An arginine stands out from a helix of the target, a Roadblock/LC7 domain-containing protein, bringing a positive charge to a surface otherwise rich in isoleucine, alanine and leucine. Beside this helix, a glycine-bearing loop leads into an exposed strand. The binder is a 71-residue miniprotein. All structures and outcomes here come from computational prediction, and real binding may differ.

Target sequence: MSSLDVALGDTLKTQGIGGAALLDAVTGLSYGELGDVSGSQDACDIADIARTRLHQAGAEGDLESVIVTTATRHLVTLQVERTGDPLLLCATVDRDRTNITWALRDLAQHADDLLR

Starting binder: MSLTIIIRFKDNGDKVALIRRQEDGKYTVIFIDKDYLDASDEEIDEIAKNEPPLDFELDEEIKDLLDKIFD

The binder's first strand pairs with the target's strand from Glu64 to Thr69, while its second helix lies against the target's Asp42, Asp45, Ile46 and Ile49. Each step alters the current lead, the best design so far. Changes are always to the binder.

## Leucine 3 to valine

Upon changing leucine 3 to valine, the complex is predicted to form about as readily. Near the start of the binder's first strand, both side chains rest on the target's Thr70, so the shorter one apparently suffices. The starting design remains the current lead.

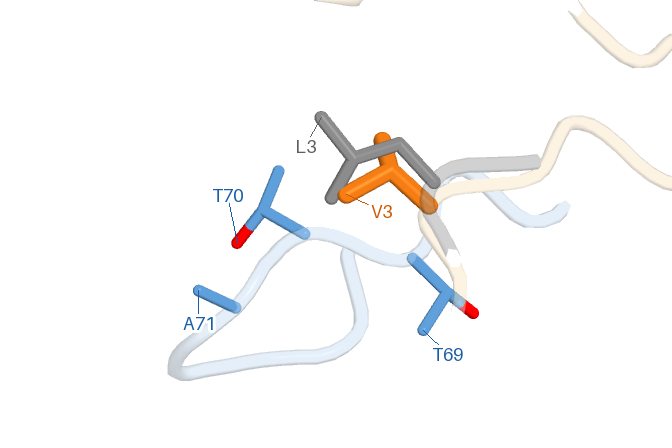
Leucine 3 to valine near the target's Thr69, Thr70 and Ala71, with the old side chain gray, the new one orange and target residues blue. Each close-up shows one of several predicted models, with close polar atoms joined by dashes; a bond that most other predictions lack is treated as absent in the text.

## Aspartate 14 to asparagine

Put simply, changing aspartate 14 to asparagine makes the modelled binder stick more tightly. Neither version of this loop residue touches the target steadily, and the binder's Arg8 actually loses its salt bridge to the target's Glu64. The contacts do not explain the gain, though shedding a negative charge may help against the acidic target loop. Asn14 is carried forward.

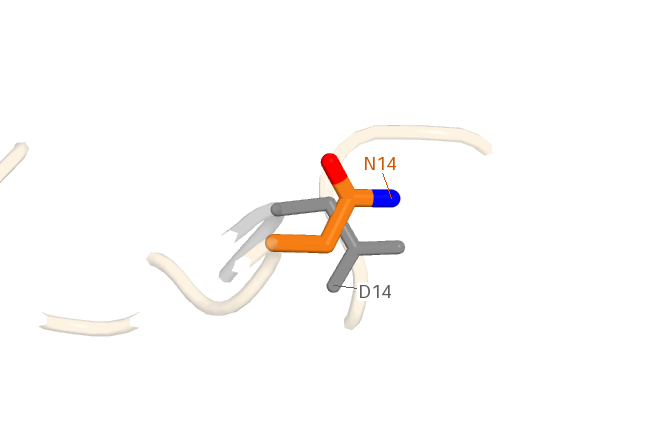
Aspartate 14 to asparagine, with no target residue close enough to draw.

## Isoleucine 5 to leucine

The predicted affinity of the isoleucine 5 to leucine variant falls far behind the current lead. In the first strand, Ile5 touches both the target's helical Ile46 and its strand residue Val68, whereas leucine keeps only Val68. The two side chains are equal in size, so shape probably matters: isoleucine branches next to the backbone, which suits a strand and may fill this gap better. Ile5 stays.

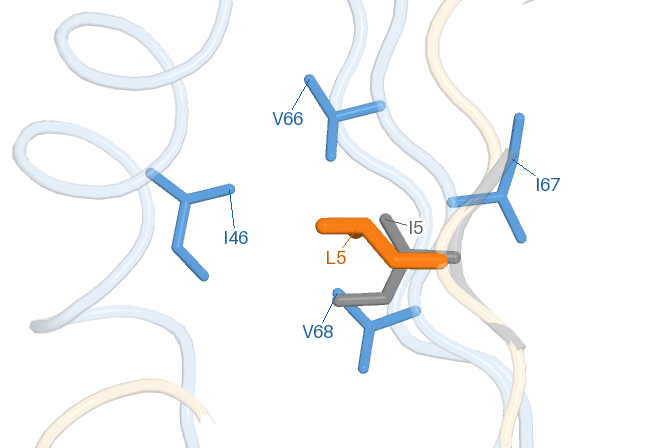
Isoleucine 5 to leucine beside the target's Ile46, Val66, Ile67 and Val68.

## Aspartate 55 to arginine

Following the change of aspartate 55 to arginine, binding is predicted to be much weaker. The original loop residue only grazes the target's Ala57, yet the variant has no reliable bound arrangement. That slight contact cannot explain the loss; reversing the charge may disturb the binder's loop or repel the target's Arg53. Asp55 is kept.

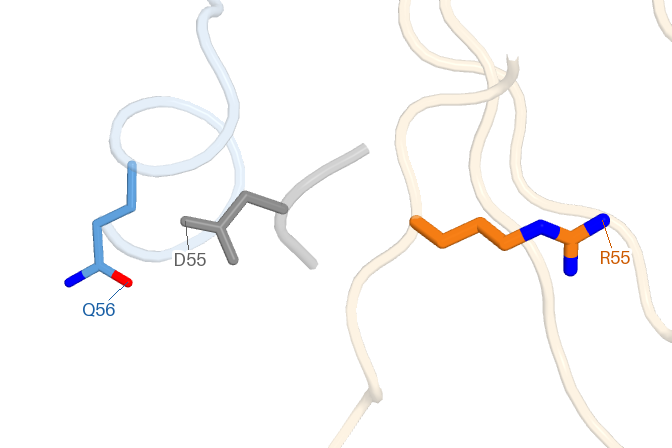
Aspartate 55 to arginine near the target's Gln56, with the variant laid onto the earlier pose.

## Phenylalanine 9 to leucine

Upon changing phenylalanine 9 to leucine, the modelled complex forms less readily. At the end of the first strand, the ring nestles among the target's Ala50, Leu54, His55, Ala59, Asp62 and Leu63. Leucine keeps Ala59 but otherwise meets only Arg51 and Gly61, and the binder's Asn12 loses its hydrogen bond to the backbone of the target's Glu60. Leucine seems too small to span this hollow, and is rejected.

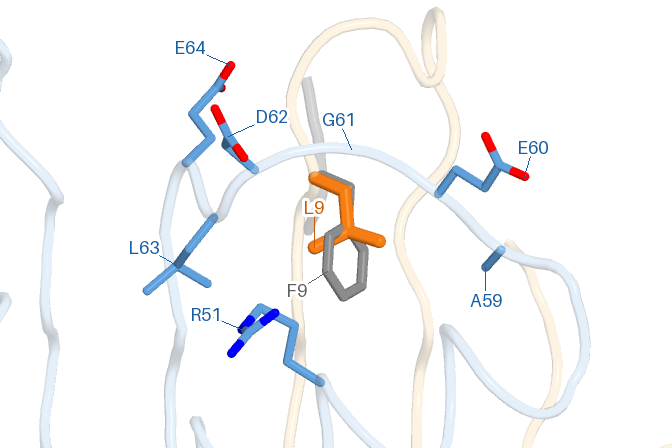
Phenylalanine 9 to leucine beside the target's Arg51 and the stretch from Ala59 to Glu64.

## Phenylalanine 9 to serine

Changing phenylalanine 9 to serine is expected to make the binder stick far less tightly. The ring's broad contact with the target's helix and loop gives way to a complex that cannot be placed with confidence. Small, polar serine would leave the hollow largely empty, which fits the milder loss with leucine. Phe9 remains.

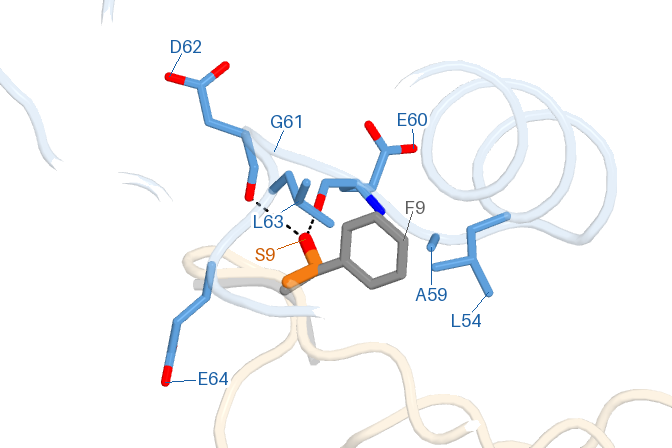
Phenylalanine 9 to serine beside the target's Leu54 and the stretch from Ala59 to Glu64.

## Phenylalanine 31 to tyrosine

The phenylalanine 31 to tyrosine variant comes out behind the current lead in predicted affinity. From the binder's third strand, Phe31 lies against the target's Ala57, Gly58 and Ala59. Tyrosine trades this packing for a hydrogen bond to the Ala59 backbone, while the binder's Asn12 loses its bond to the target's Glu60. The new bond apparently fails to repay what it displaces, so Phe31 stays.

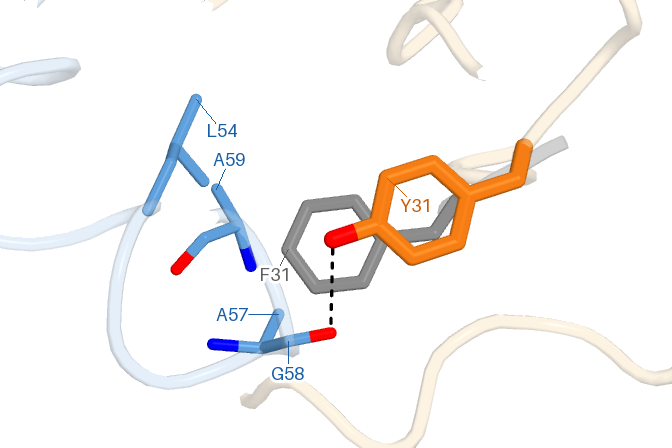
Phenylalanine 31 to tyrosine beside the target's Leu54, Ala57, Gly58 and Ala59.

## Phenylalanine 56 to aspartate

With phenylalanine 56 changed to aspartate, the binder is predicted to bind more weakly. This loop residue covers the target's Ile49, Arg53 and Leu54, whereas aspartate makes no lasting contact, not even with the arginine. Losing nonpolar cover over the target's helix is the likely cost. The change is dropped.

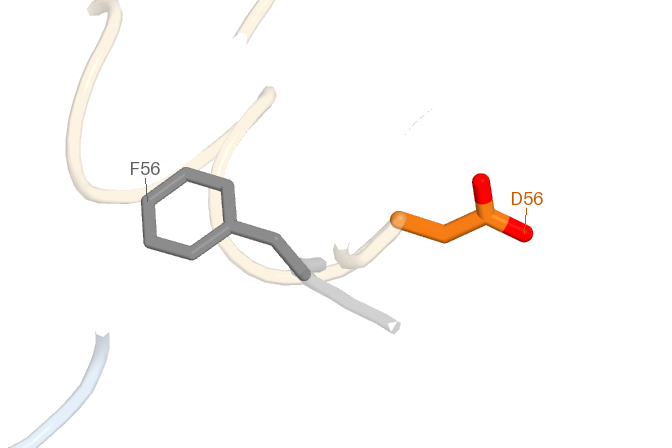
Phenylalanine 56 to aspartate, with the old binder laid onto the new pose and no target residue close enough to draw.

## Phenylalanine 31 to isoleucine

Upon changing phenylalanine 31 to isoleucine, the complex is expected to form less readily. Isoleucine loses the ring's hold on the target's Ala57 to Ala59, and the binder's Asn12 again lets go of the target's Glu60. Hydrophobicity alone seems insufficient without the ring's reach. The current lead is unchanged.

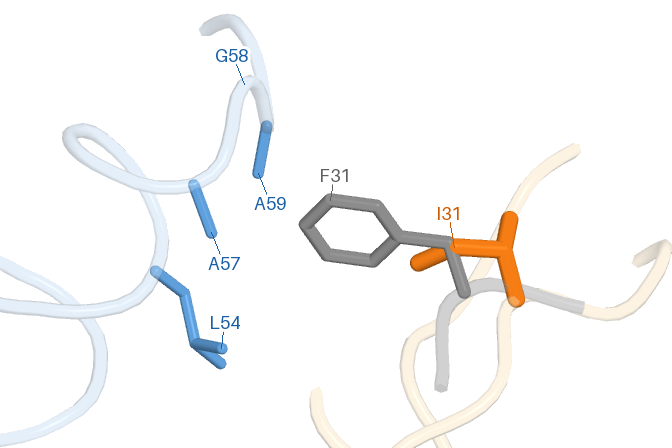
Phenylalanine 31 to isoleucine near the target's Leu54, Ala57, Gly58 and Ala59.

## Arginine 8 to histidine and leucine 54 to glutamate

Together, arginine 8 to histidine and leucine 54 to glutamate loosen the binder's predicted grip. His8 preserves the first strand's backbone hydrogen bonds to the target's Glu64 and Ser65, and packs against Glu64. In the binder's loop, glutamate forfeits leucine's faint contact with the target's Ala57. The binder's Ile5 and Ile7 also slip from the target's Val68 and Val66, respectively. Neither change can be blamed alone, and both are discarded.

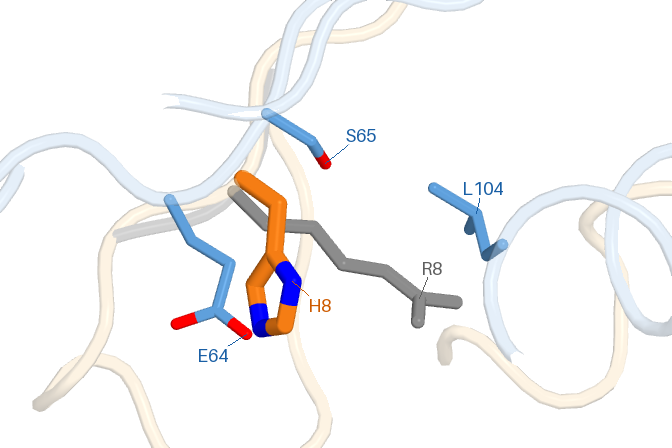
Arginine 8 to histidine beside the target's Glu64, Ser65 and Leu104.

## Asparagine 12 to aspartate and phenylalanine 31 to glutamate

For the variant combining asparagine 12 to aspartate with phenylalanine 31 to glutamate, computed affinity trails the current lead by a wide margin. Asn12 had touched the target's Ala59 and bonded to its Glu60 backbone, while Phe31 had covered Ala57 to Ala59. Neither replacement holds a contact. Added negative charges plausibly sit poorly beside a loop bearing Glu60 and Asp62, though their shares cannot be separated. Neither is kept.

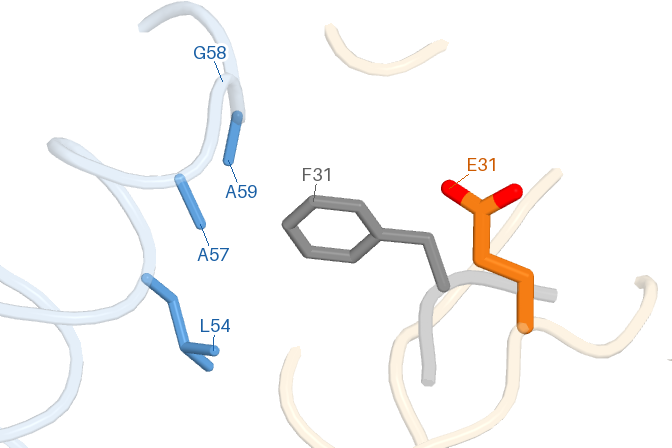
Phenylalanine 31 to glutamate near the target's Leu54, Ala57, Gly58 and Ala59.

## Lysine 10 to proline

Following the change of lysine 10 to proline, the modelled binder binds much more weakly. Just past the first strand, Lys10 makes a backbone hydrogen bond with the target's Asp62 and leans on Glu64; proline merely brushes Gly61. With no amide hydrogen and a constrained backbone, proline probably unsettles the strand pairing, as the binder's Leu3 and Ile5 also lose contacts. Lys10 stays.

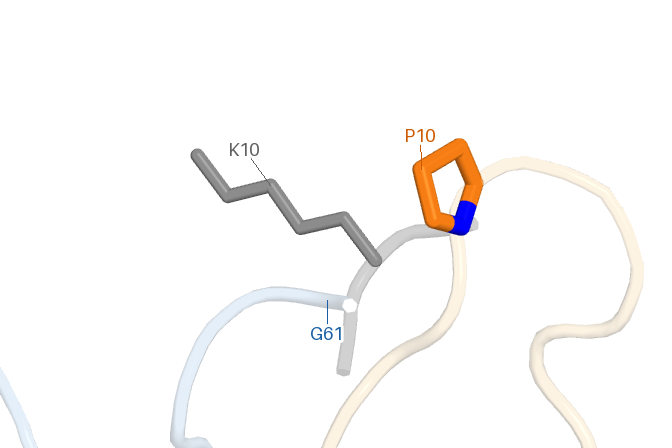
Lysine 10 to proline near the target's Gly61, with the old binder laid onto the new pose.

## Valine 29 to isoleucine

Upon changing valine 29 to isoleucine, the predicted complex forms about as readily as before. This third-strand valine only skims the target's Leu54, and isoleucine makes no steady contact. The extra carbon appears to add nothing to the interface, so the current lead keeps valine.

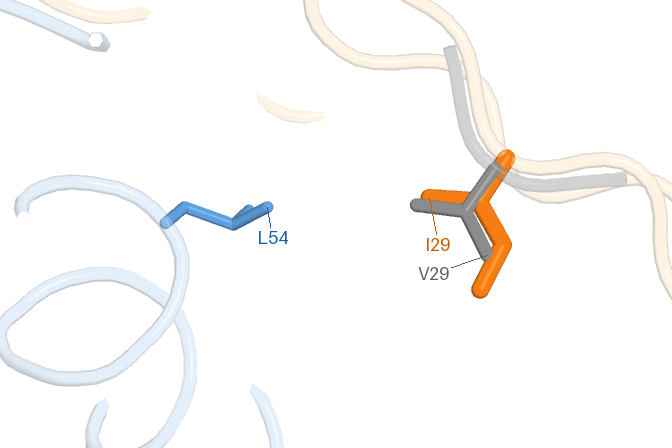
Valine 29 to isoleucine near the target's Leu54.

## Glutamate 57 to asparagine

In short, changing glutamate 57 to asparagine makes the binder stick less tightly in the model. Both loop residues have only marginal contact with the target's Arg53, so direct contacts leave the loss unexplained. A weaker charge attraction or an altered loop shape is possible. Glu57 is retained.

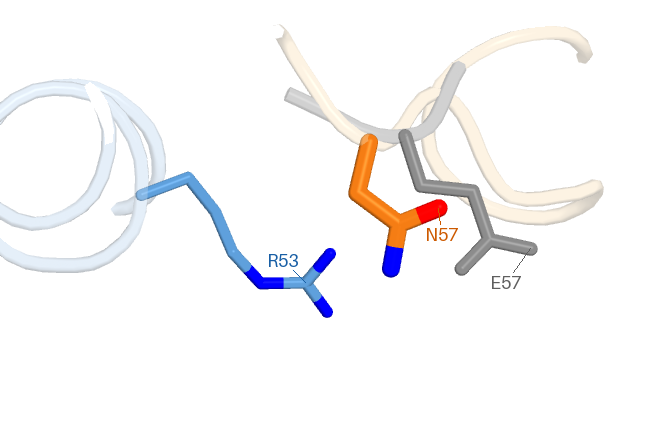
Glutamate 57 to asparagine near the target's Arg53.

## Phenylalanine 31 to leucine

The predicted affinity of the phenylalanine 31 to leucine variant lies far below that of the current lead. Like isoleucine, leucine fails to maintain the contact with the target's Ala57 to Ala59, although why it fares worse is unclear. Taken together, the replacements suggest that this small-residue surface suits a flat, wholly nonpolar ring. Phe31 stays.

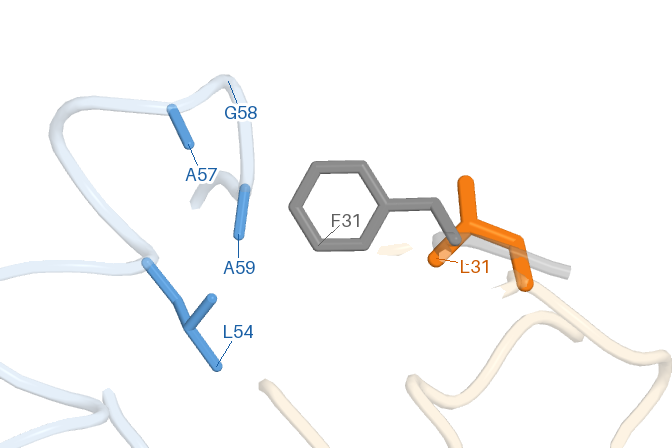
Phenylalanine 31 to leucine near the target's Leu54, Ala57, Gly58 and Ala59.

## Serine 2 to alanine

Following the change of serine 2 to alanine, the binder is predicted to bind more strongly. Ser2, just before the first strand, makes a hydrogen bond through its backbone to the target's Arg95; alanine instead lightly touches Val68, Thr69 and Thr70. The binder's Leu3 gains a backbone hydrogen bond with the target's Thr69, its Ile6 packs against Ile67, and its Arg8 regains the salt bridge to Glu64. Some packing is lost elsewhere, but the longer strand pairing may outweigh it. Ala2 joins the current lead.

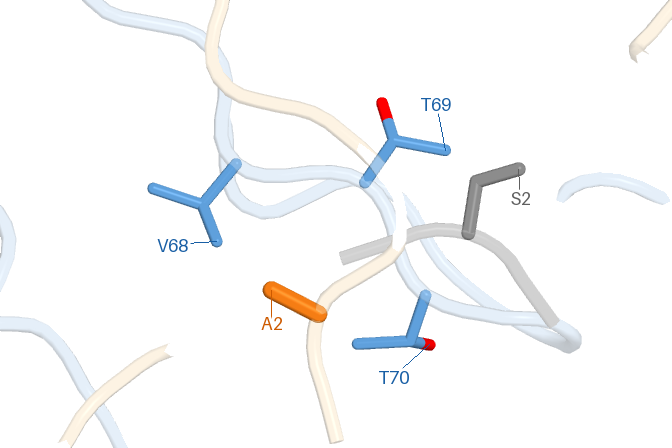
Serine 2 to alanine beside the target's Val68, Thr69 and Thr70, with the old binder laid onto the new pose.

## Methionine 1 to serine and arginine 8 to lysine

Upon changing methionine 1 to serine and arginine 8 to lysine, the modelled complex forms more readily. The binder's first residue scarcely meets the target's Thr70 in either form. Lys8 keeps the backbone bonds to the target's Glu64 and Ser65 and the salt bridge to Glu64, while giving up arginine's packing on Ile67 and Leu104. Next door, Phe9 gains contact with the target's His55. The strand may seat better, but neither change can take the credit alone. Both are carried forward.

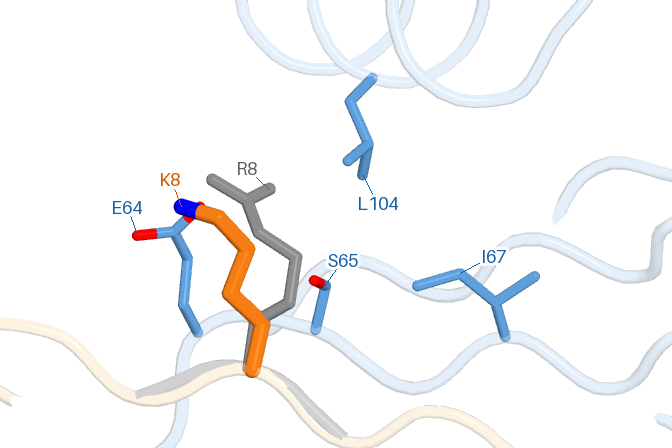
Arginine 8 to lysine beside the target's Glu64, Ser65, Ile67 and Leu104.

## Phenylalanine 56 to isoleucine and glutamate 57 to lysine

Changing phenylalanine 56 to isoleucine and glutamate 57 to lysine leaves the binder predicted to stick about as tightly as before. Phe56 touches the target's Arg53, Leu54 and Ala57, whereas isoleucine keeps only Ala57; position 57 makes no steady contact either way. Given the earlier loss with aspartate, position 56 may need nonpolar character more than a ring, although the paired changes could mask each other. Neither is adopted.

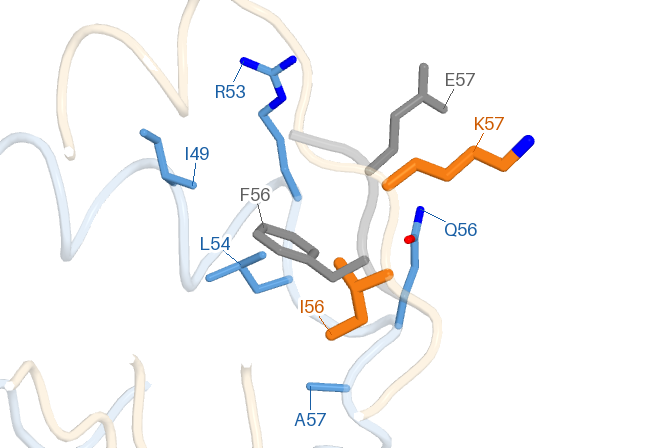
Phenylalanine 56 to isoleucine and glutamate 57 to lysine near the target's Ile49, Arg53, Leu54, Gln56 and Ala57.

## What the target asks of a binder

The best design carries Ser1, Ala2, Lys8 and Asn14. Its predicted binding is far better than that of the starting design, and its interface is modelled with confidence.

Final binder: SALTIIIKFKDNGNKVALIRRQEDGKYTVIFIDKDYLDASDEEIDEIAKNEPPLDFELDEEIKDLLDKIFD

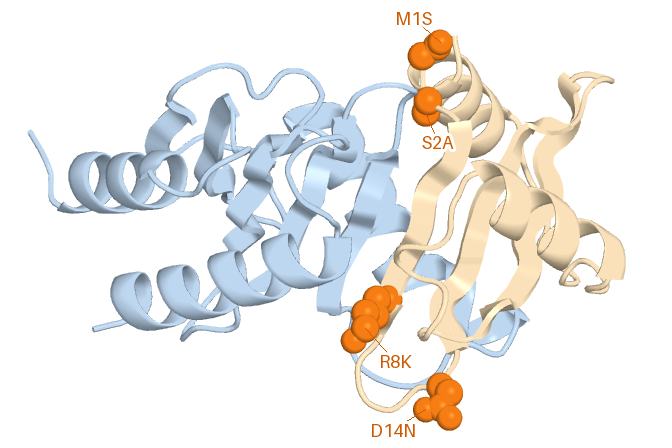
The final complex, with the target pale blue, the binder pale orange and the side chains that differ from the start as orange spheres.

The predictions favor a binder strand whose backbone pairs with the target from Asp62 to Thr69. Along it, they prefer isoleucine at binder position 5 to bridge the target's Ile46 and Val68, and phenylalanine at 9 to fill the hollow between helix and loop. Lysine at 8 offers a salt bridge to the target's Glu64, alanine at 2 accompanies longer pairing, and position 3 accepts leucine or valine.

Around the target's loop, the models favor the binder's Phe31 against Gly58 and Ala59, Asn12 bonded to the Glu60 backbone, and neutral asparagine at 14. The target's helix takes nonpolar cover from binder position 56. The best design also places Ile62, Leu65 and Ile69 along that helix, with Asp59 and Glu61 pairing with the target's Arg53 and Lys68 with its Asp42, though no step tests these positions.

The predictions disfavor leucine at binder position 5, smaller side chains at 9, proline at 10, aspartate at 56 and every replacement tried at 31. They also warn against arginine at 55 and asparagine at 57, where residues that hardly touch the target still appear to matter.